The target was an AcrR family transcriptional regulator: MSMSSTMSSPRRAPQQERGERRVAQLLDAAASLLAEVGYDAATMTEIADRANASIGTVYQYFPNKPAIVLALRSQYVAEMEERWAHLNEETVAEMSAEQIAHRFVELTTDFVEEHPAYFAILDAPVKYKRSQEARNRLRERIAKVFRSKKPAISQEVAFRMANVALGIIKSMNKLYAETNSKEREELVKEYKVALAAYLNSRLAPFHKDRMQK

The starting design was a 64-residue minibinder: SARRRRAFYIPVQLSVRYQQKYGPEEIDLDQLAEFVRERVGDPEILAIIERWIFFLVLLDELNN

A model of the two together, with the target as the first chain:
């Protein structure tokens, strides 16, 4: 009598895996080209050439440059989701307001530095009509972090604080794009000071009861 | 990772189909979400799309 405990696992079709590798090659080539020449100068033909692919192959996956930009932004989305997951409720509970501020600043600036095509991809003329519901959920999640640190804050006040925090980070990104590499380090330091001062002020207990060391 | 791969390929495939139907220029995120809900019943896929929209909005907010 023979007893077999071998289990076959689900496997992706070989054709699906090949298609995924081809998409990755096309997107790597596109990101490289956008970083070098910008959106307007990048062409589907040059993307194909860099990827060692025919122009027909590129069009099989992406109908136009805007579709490639959305795919590149979706890679950033997937990576940002992973980084955001490391700011979980347990980790945040152990962090000061200053540490939270520094992490928000570093999350965005580290991302920019690790992705040479970042501004070329995000500045490309592929626009969204912003979902009000999705924008509210973004602010609600940030507000939840603030309320976890100071539960007495109303949802309305915490939502307002989320708006201000996002505005501070947005202004930093705008200046960062315009600032040379030598000045970027100092710019980041100033924005860390600004955001930390805001969060310390808004999340601190009453002055009379604060311990001073 | 498998999680990052699903978070990337599923939204890209659905967004390409959306653009083929509605054009490539401007993406209405509410219309896209509805497009997906009409074609997808799997709650795991819907959750992937909702998280994708969340972080797409984050990136858009930070740069515009």
């Amino acid at each position: 009598m023979s007893m077999s405990s071998t289990m076959s696992s689900p496997r992706r079709a070989p054709q699906q895996e090949r298609g995924e590798r081809r998409v990755a090659q096309l997107l790597d080539a596109a990101a490289s080209l956008l970083a070098e020449v910008g959106y307007d100068a990048a062409t589907m033909t040059e993307i194909a050439d860099r990827a060692n692919a025919s122009i027909g192959t590129v069009y099989q996956y992406f109908p136009n440059k805007p579709a490639i930009v959305l795919a590149l932004r979706s890679q950033y989305v997937a990576e940002m989701e992973e980084r955001w997951a490391h700011l979980n409720e347990e980790t945040v509970a152990e962090m000061s307001a200053e540490q939270i501020a520094h992490r928000f600043v570093e999350l965005t600036t580290d991302f920019v530095e690790e992705h040479p095509a970042y501004f070329a991809i995000l500045d490309a003329p592929v626009k969204y009509k912003r979902s009000q519901e999705a924008r509210n959920r973004l602010r609600e999640r940030i507000a939840k972090v603030f309320r976890s640190k100071k539960p007495a804050i109303s949802q309305e006040v915490a939502f307002r604080m989320a708006n201000v925090a996002l505005g501070i980070i947005k202004s930093m990104n705008k200046l960062y794009a315009e600032t040379n590499s030598k000045e970027r380090e100092e710019l980041v330091k100033e924005y860390k000071v600004a955001l930390a001062a805001y969060l310390n002020s808004r999340l601190a207990p009453f002055h009379k009861d604060r311990m001073q060391k | 990772s498998a999680r990052r791969r699903r978070a990337f390929y599923i939204p890209v495939q659905l967004s390409v189909r959306y653009q083929q139907k509605y054009g490539p220029e401007e993406i209405d995120l509410d219309q896209l979400a509805e497009f997906v809900r009409e074609r997808v019943g799997d709650p795991e896929i819907l959750a992937i799309i909702e998280r994708w929209i969340f972080f797409l909005v984050l990136l858009d907010e930070l740069n515009n």

The site had three parts. The binder's first helix lay across target Glu20, Val23 and Ser74, and a short strand paired with the backbone of target Lys127 and Lys129. Its third helix met a hydrophobic patch around target Val77, Met80 and Trp84, and reached target Arg130, Arg135 and Arg139. All structures and binding effects here were computed, not measured, and would need experiments to confirm them. Each mutant was compared with the parent sequence, meaning the best design up to that point.

The first mutant was p.Arg3Asp + p.Arg5Gln + p.Asp30His. Binder Arg3 had grazed target Glu81, Arg5 had formed a salt bridge with target Glu20, and Asp30 had hydrogen-bonded to target Ser131. After these changes, the binder showed a loss in predicted affinity. Gln5 bonded to target Arg12 instead, and His30 only brushed the surface. Giving up a charge pair and the serine bond may have outweighed that new contact.

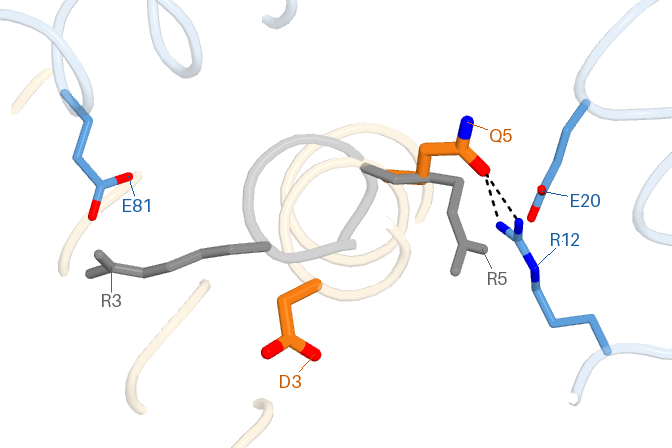
Binder p.Arg5Gln + p.Arg3Asp near target Arg12, Glu20 and Glu81, with old side chains gray, new ones orange and target residues blue. Only one of the repeated predictions is pictured each time, with dashes for its possible hydrogen bonds; some don't hold up in repeat predictions, and the text doesn't count them.

Next came p.Phe8Leu + p.Trp52Tyr + p.Leu59Ile. Phe8 had covered target Val23, Leu27, Ser74 and Gln75, Trp52 had hydrogen-bonded to target Ser74, and Leu59 had rested on target Tyr76 and Val77. The modelled complex appeared far less stable than with the parent sequence. Leu8 hardly reached the target, Tyr52 lost the hydrogen bond, and Ile59 met target Val77, Met80 and Leu122. Shrinking two aromatic residues probably loosened the fit.

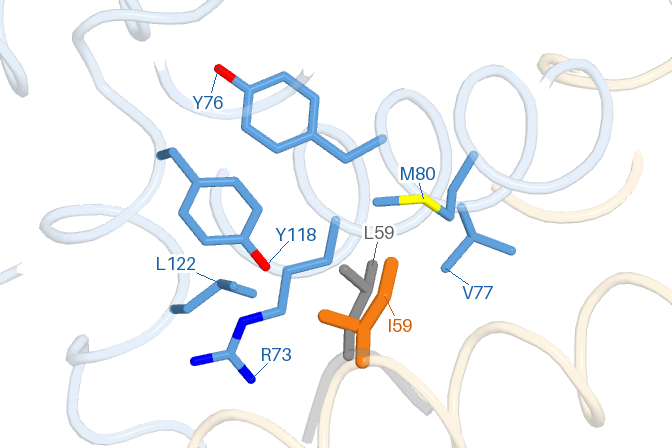
Binder p.Leu59Ile among target Tyr76, Val77, Met80 and Leu122.

In p.Leu58Phe + p.Glu61Lys, both changes fell in the third helix. Leu58 had touched target Trp84 and Leu138, while Glu61 had formed salt bridges with target Arg130, Arg135 and Arg139. The predicted call was sharply reduced binding. The binder could not be placed reliably, but a lysine facing those arginines would be expected to repel them.

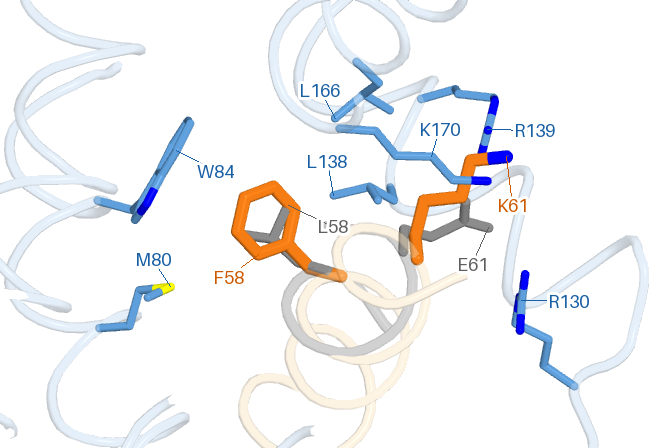
Binder p.Glu61Lys + p.Leu58Phe with target Trp84, Arg130, Leu138 and Arg139.

The pair p.Arg4Val + p.Phe55His replaced an arginine bridged to target Glu82 and a third-helix ring seated on target Val77, Met80, Glu81 and Trp84. This binder underperformed the parent sequence in the prediction. Val4 made no lasting contact, and His55 kept only target Glu81. A smaller, polar ring seemed a poor match for the hydrophobic patch, though the lost salt bridge could also have mattered.

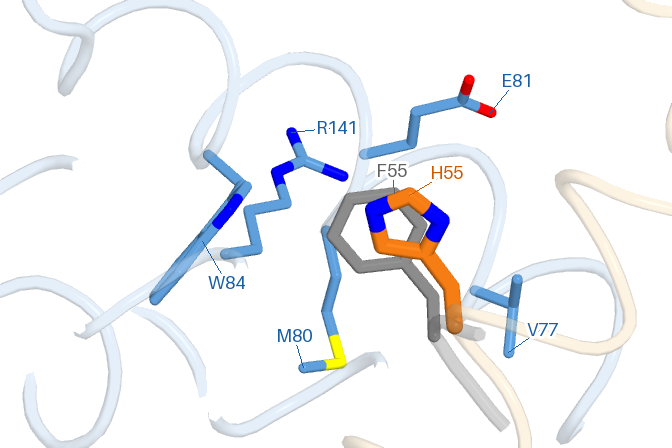
Binder p.Phe55His beside target Val77, Met80, Glu81 and Trp84.

With p.Val57Pro + p.Glu61Ser, the residues replaced were a valine against target Ala134 and the glutamate at the target's arginine cluster. Per the model, this probably lowered affinity a great deal. No dependable bound structure emerged. Proline tends to break helices and serine cannot form salt bridges, so either could have been responsible.

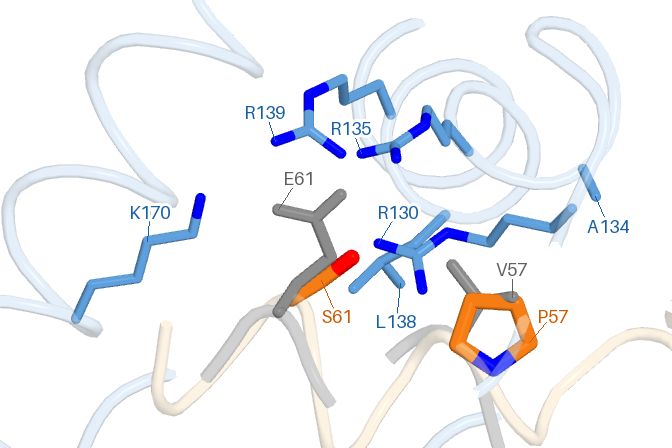
Binder p.Glu61Ser + p.Val57Pro near target Arg130, Ala134, Arg135 and Arg139.

At the binder's tail came p.Leu62Ile + p.Asn64Leu. Leu62 had touched target Ile169 and bonded through its backbone to target Asn173, while Asn64 had skimmed target Lys170. After the swap, computed affinity fell below that of the parent sequence. Ile62 kept the same partners and Leu64 stayed peripheral, so the contacts did not explain the loss.

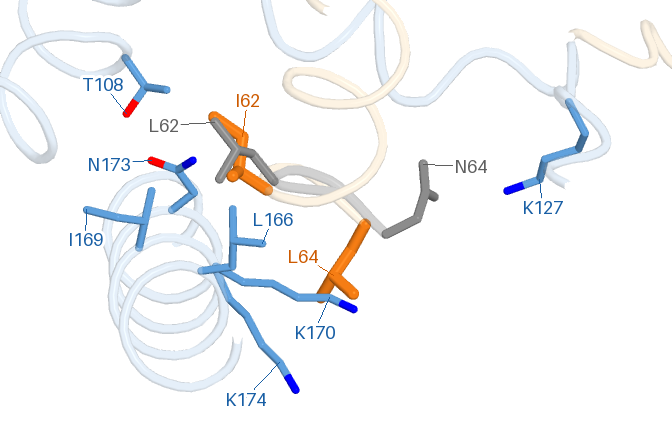
Binder p.Leu62Ile + p.Asn64Leu with target Ile169, Lys170 and Asn173.

The mutant p.Phe8Ala + p.Glu26Thr + p.Phe54Lys spanned the site. Phe8 had sat on the target's Val23 and Leu27 patch, Glu26 against target Lys127 and Lys129, and Phe54 on target Arg137, Leu138 and Arg141. Carrying these changes, the modelled complex appeared much less stable. Ala8 lost steady contact, Thr26 kept only target Lys129, and Lys54 only target Arg141. Thinner packing in all three regions was the likely cause.

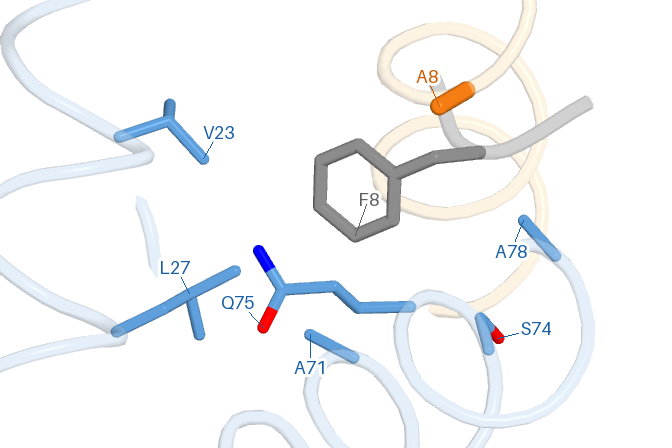
Binder p.Phe8Ala facing target Val23, Leu27, Ser74 and Gln75.

Then came p.Tyr9Met + p.Pro24Leu + p.Phe55Leu. Tyr9 had hydrogen-bonded to the backbone of target Glu20, loop residue Pro24 had grazed target Asn64, and Phe55 had occupied the hydrophobic patch. The binder bearing them was predicted to underperform the parent sequence. Met9 lost the bond, Leu24 found no steady partner, and Leu55 fell short of target Met80 and Trp84. Both aromatic rings may have offered a fit that their replacements lacked.

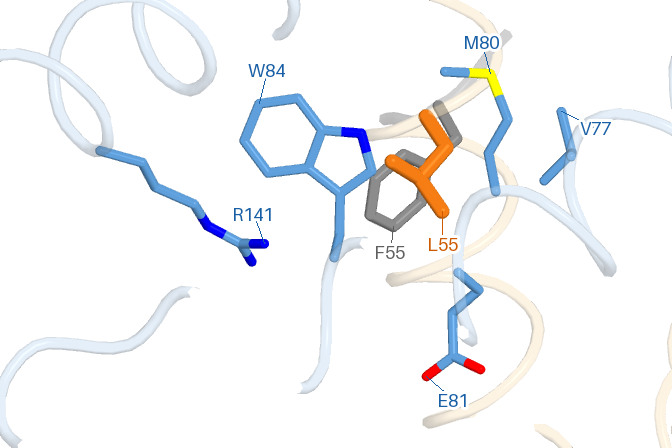
Binder p.Phe55Leu beside target Val77, Met80, Glu81 and Trp84.

In p.Ala2Glu + p.Phe55Trp, an alanine with no steady contact changed along with that same ring on target Val77, Met80, Glu81 and Trp84. Per the model, the pair probably boosted affinity, and it became the parent sequence. Glu2 stayed unengaged, while Trp55 kept the old ring's partners. Together with the histidine and leucine mutants, this suggested that a large aromatic filled the patch best, although position 55 was never changed alone.

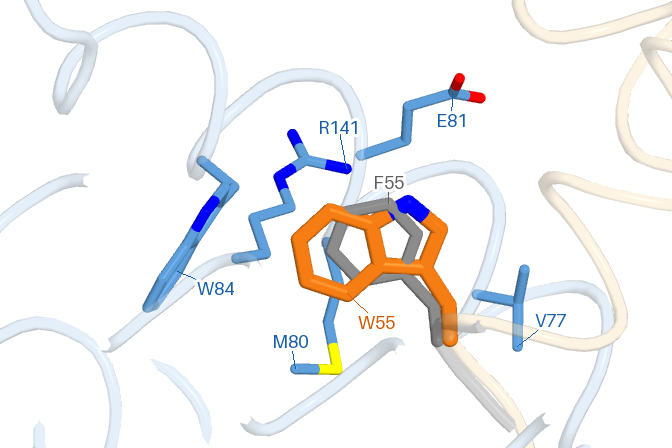
Binder p.Phe55Trp beside target Val77, Met80, Glu81 and Trp84.

On that background came p.Leu56Lys + p.Asn63Asp + p.Asn64Leu. Leu56 had nestled against target Leu70, Val77 and Tyr128, Asn63 had hydrogen-bonded to target Tyr118, and Asn64 had brushed target Arg130 and Lys170. Afterwards, the binder showed a large loss in predicted affinity. It shifted on the target, with Lys56 leaving target Leu70, Asp63 meeting target Lys170, and Leu64 settling around target Phe111. Putting a charge in Leu56's hydrophobic seat plausibly cost more than the tail gained.

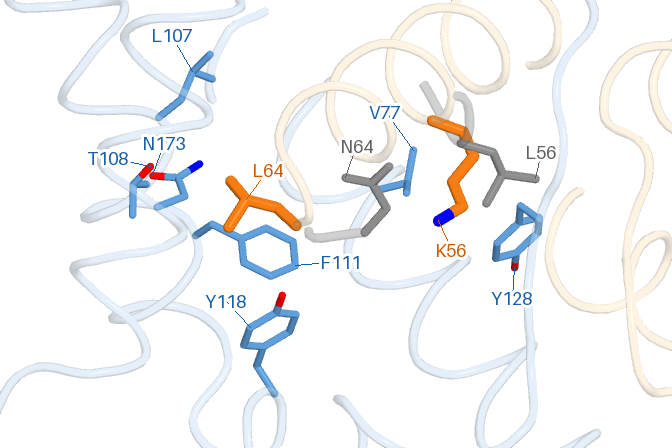
Binder p.Leu56Lys + p.Asn64Leu with target Val77, Phe111, Tyr118 and Tyr128.

The changes p.Arg4Trp + p.Glu26Met replaced the arginine paired with target Glu82 and a strand residue lying along target Lys127, Tyr128 and Lys129. The computed complex appeared less stable than with the parent sequence. Met26 kept its neighbours, while Trp4 moved to target Glu20. Each change removed a charge complementary to the nearby surface, which may explain the decline.

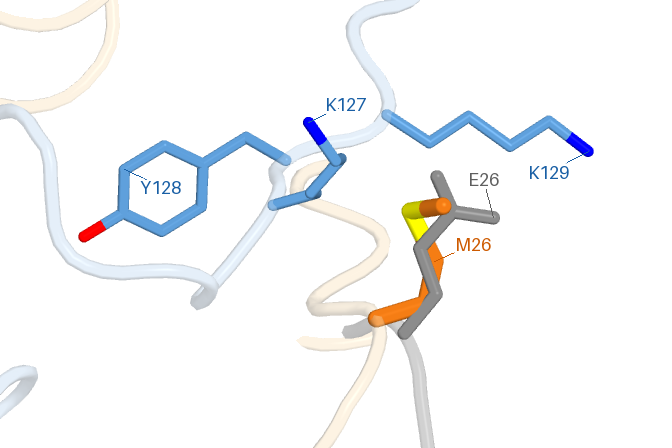
Binder p.Glu26Met along target Lys127, Tyr128 and Lys129.

Next was p.Phe8Gly + p.Leu59Val + p.Asp60Glu. Phe8 had spanned the target's Val23 and Ser74 surface, Leu59 had touched target Met80, Tyr118 and Leu122, and Asp60 had formed a salt bridge with target Arg130. The prediction called for greatly reduced binding. Gly8 merely skimmed target Gln75, Val59 lost target Tyr118, and Glu60 touched the arginine without bridging to it. As with leucine and alanine, removing the ring at position 8 was a likely contributor, and glycine may also have weakened the helix.

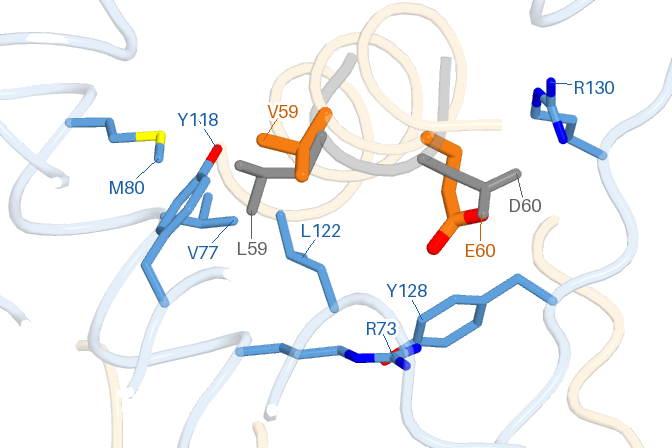
Binder p.Leu59Val + p.Asp60Glu near target Met80, Leu122, Tyr128 and Arg130.

The mutant p.Arg17Glu + p.Arg51Glu reversed two charges. Arg17 had grazed target Met3 and Ser4, and Arg51 had formed a salt bridge with target Glu81. This binder trailed the parent sequence in the prediction. Glu17 had no steady partner, and Glu51 bridged to target Arg141 but remained close to target Glu81. Repulsion between the two acids probably outweighed the new pairing.

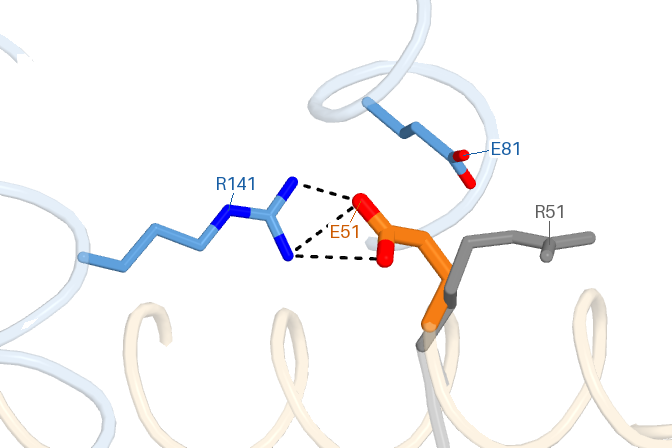
Binder p.Arg51Glu with target Glu81 and Arg141.

In p.Gln19Met + p.Pro24Ser + p.Leu59Gln, first-helix Gln19 had touched target Ala67, Pro24 had brushed target Asn64, and Leu59 had lain against target Met80, Tyr118 and Leu122. Per the model, the combination probably raised affinity, and all three changes were carried forward. Met19 spread across target Pro66, Ala67 and Leu70, Ser24 grazed target Pro66, and Gln59 rested on target Val77 and Leu122. Methionine's wider hydrophobic contact was a plausible source of the gain, but no mutant isolated it.

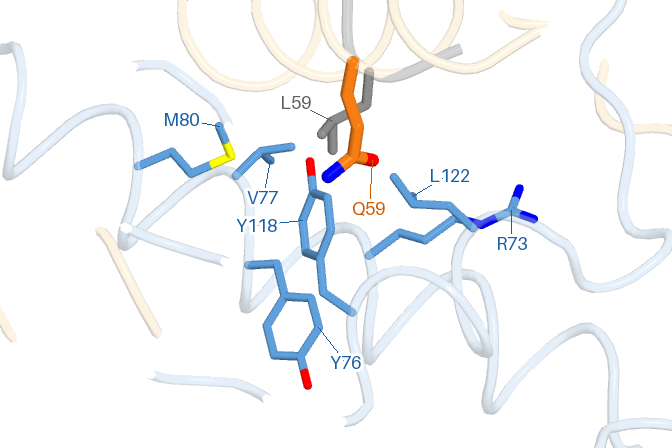
Binder p.Leu59Gln among target Val77, Met80, Tyr118 and Leu122.

The pair p.Pro11Phe + p.Glu25Phe followed. First-helix Pro11 had scarcely reached target Ser74, while loop residue Glu25 had touched target Pro66 and hydrogen-bonded to target Tyr39 and the Lys127 backbone. After these changes, the binder showed a gain in predicted affinity and became the parent sequence. Phe11 pressed against target Ser74, and Phe25 lost the tyrosine bond but kept the other contacts. Removing a proline may have steadied the helix while the ring added packing, though the two changes were not tested apart.

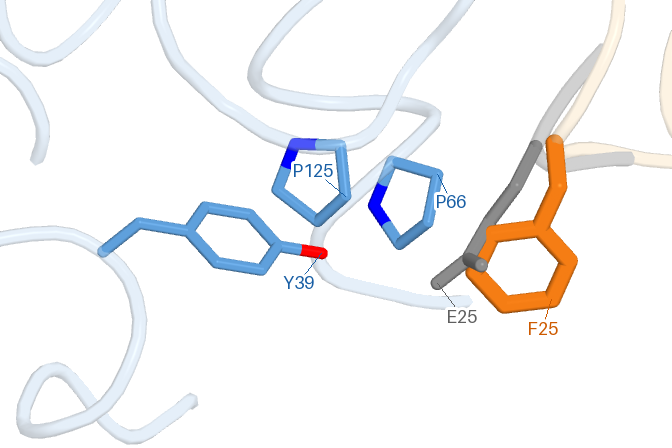
Binder p.Glu25Phe near target Tyr39, Pro66 and Pro125.

That mutant was the best design overall, predicted to bind far better than the start through a confidently modelled interface. It carried p.Ala2Glu + p.Pro11Phe + p.Gln19Met + p.Pro24Ser + p.Glu25Phe + p.Phe55Trp + p.Leu59Gln: SERRRRAFYIFVQLSVRYMQKYGSFEIDLDQLAEFVRERVGDPEILAIIERWIFWLVLQDELNN

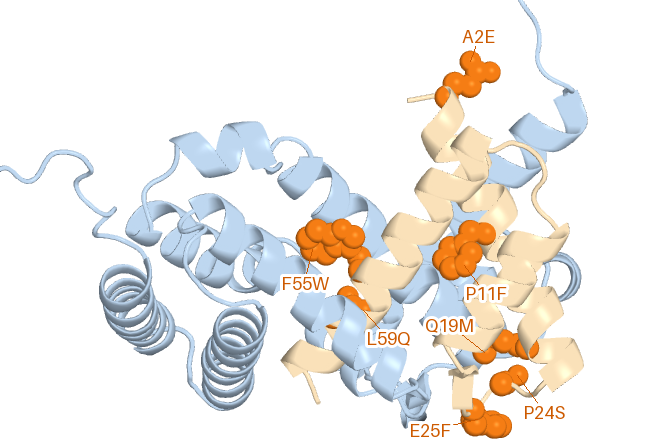
The final complex, with the target pale blue, the binder pale orange and side chains that differ from the start as orange spheres.

For this target, the predictions favored large hydrophobic side chains bordered by matching charges, with the caveat that every change was tested in company. On the binder's first helix, that meant Phe8 against target Leu27 and Ser74, Tyr9 by target Glu20 and Val23, phenylalanine rather than proline at 11, and Met19 over target Pro66 and Leu70. On the third, it meant Trp55 against target Met80 and Trp84, flanked by hydrophobic Phe54 and Leu56, while position 59 accepted glutamine. The favored charges were binder Arg4 and Arg51 facing target Glu82 and Glu81, and binder Asp60 and Glu61 facing the target's arginines, with the short strand still paired to target Lys127 and Lys129. The predictions argued against shrinking the rings at 8 and 55, placing lysine at 56, putting proline in the third helix, and removing or reversing those matched charges, especially at 61.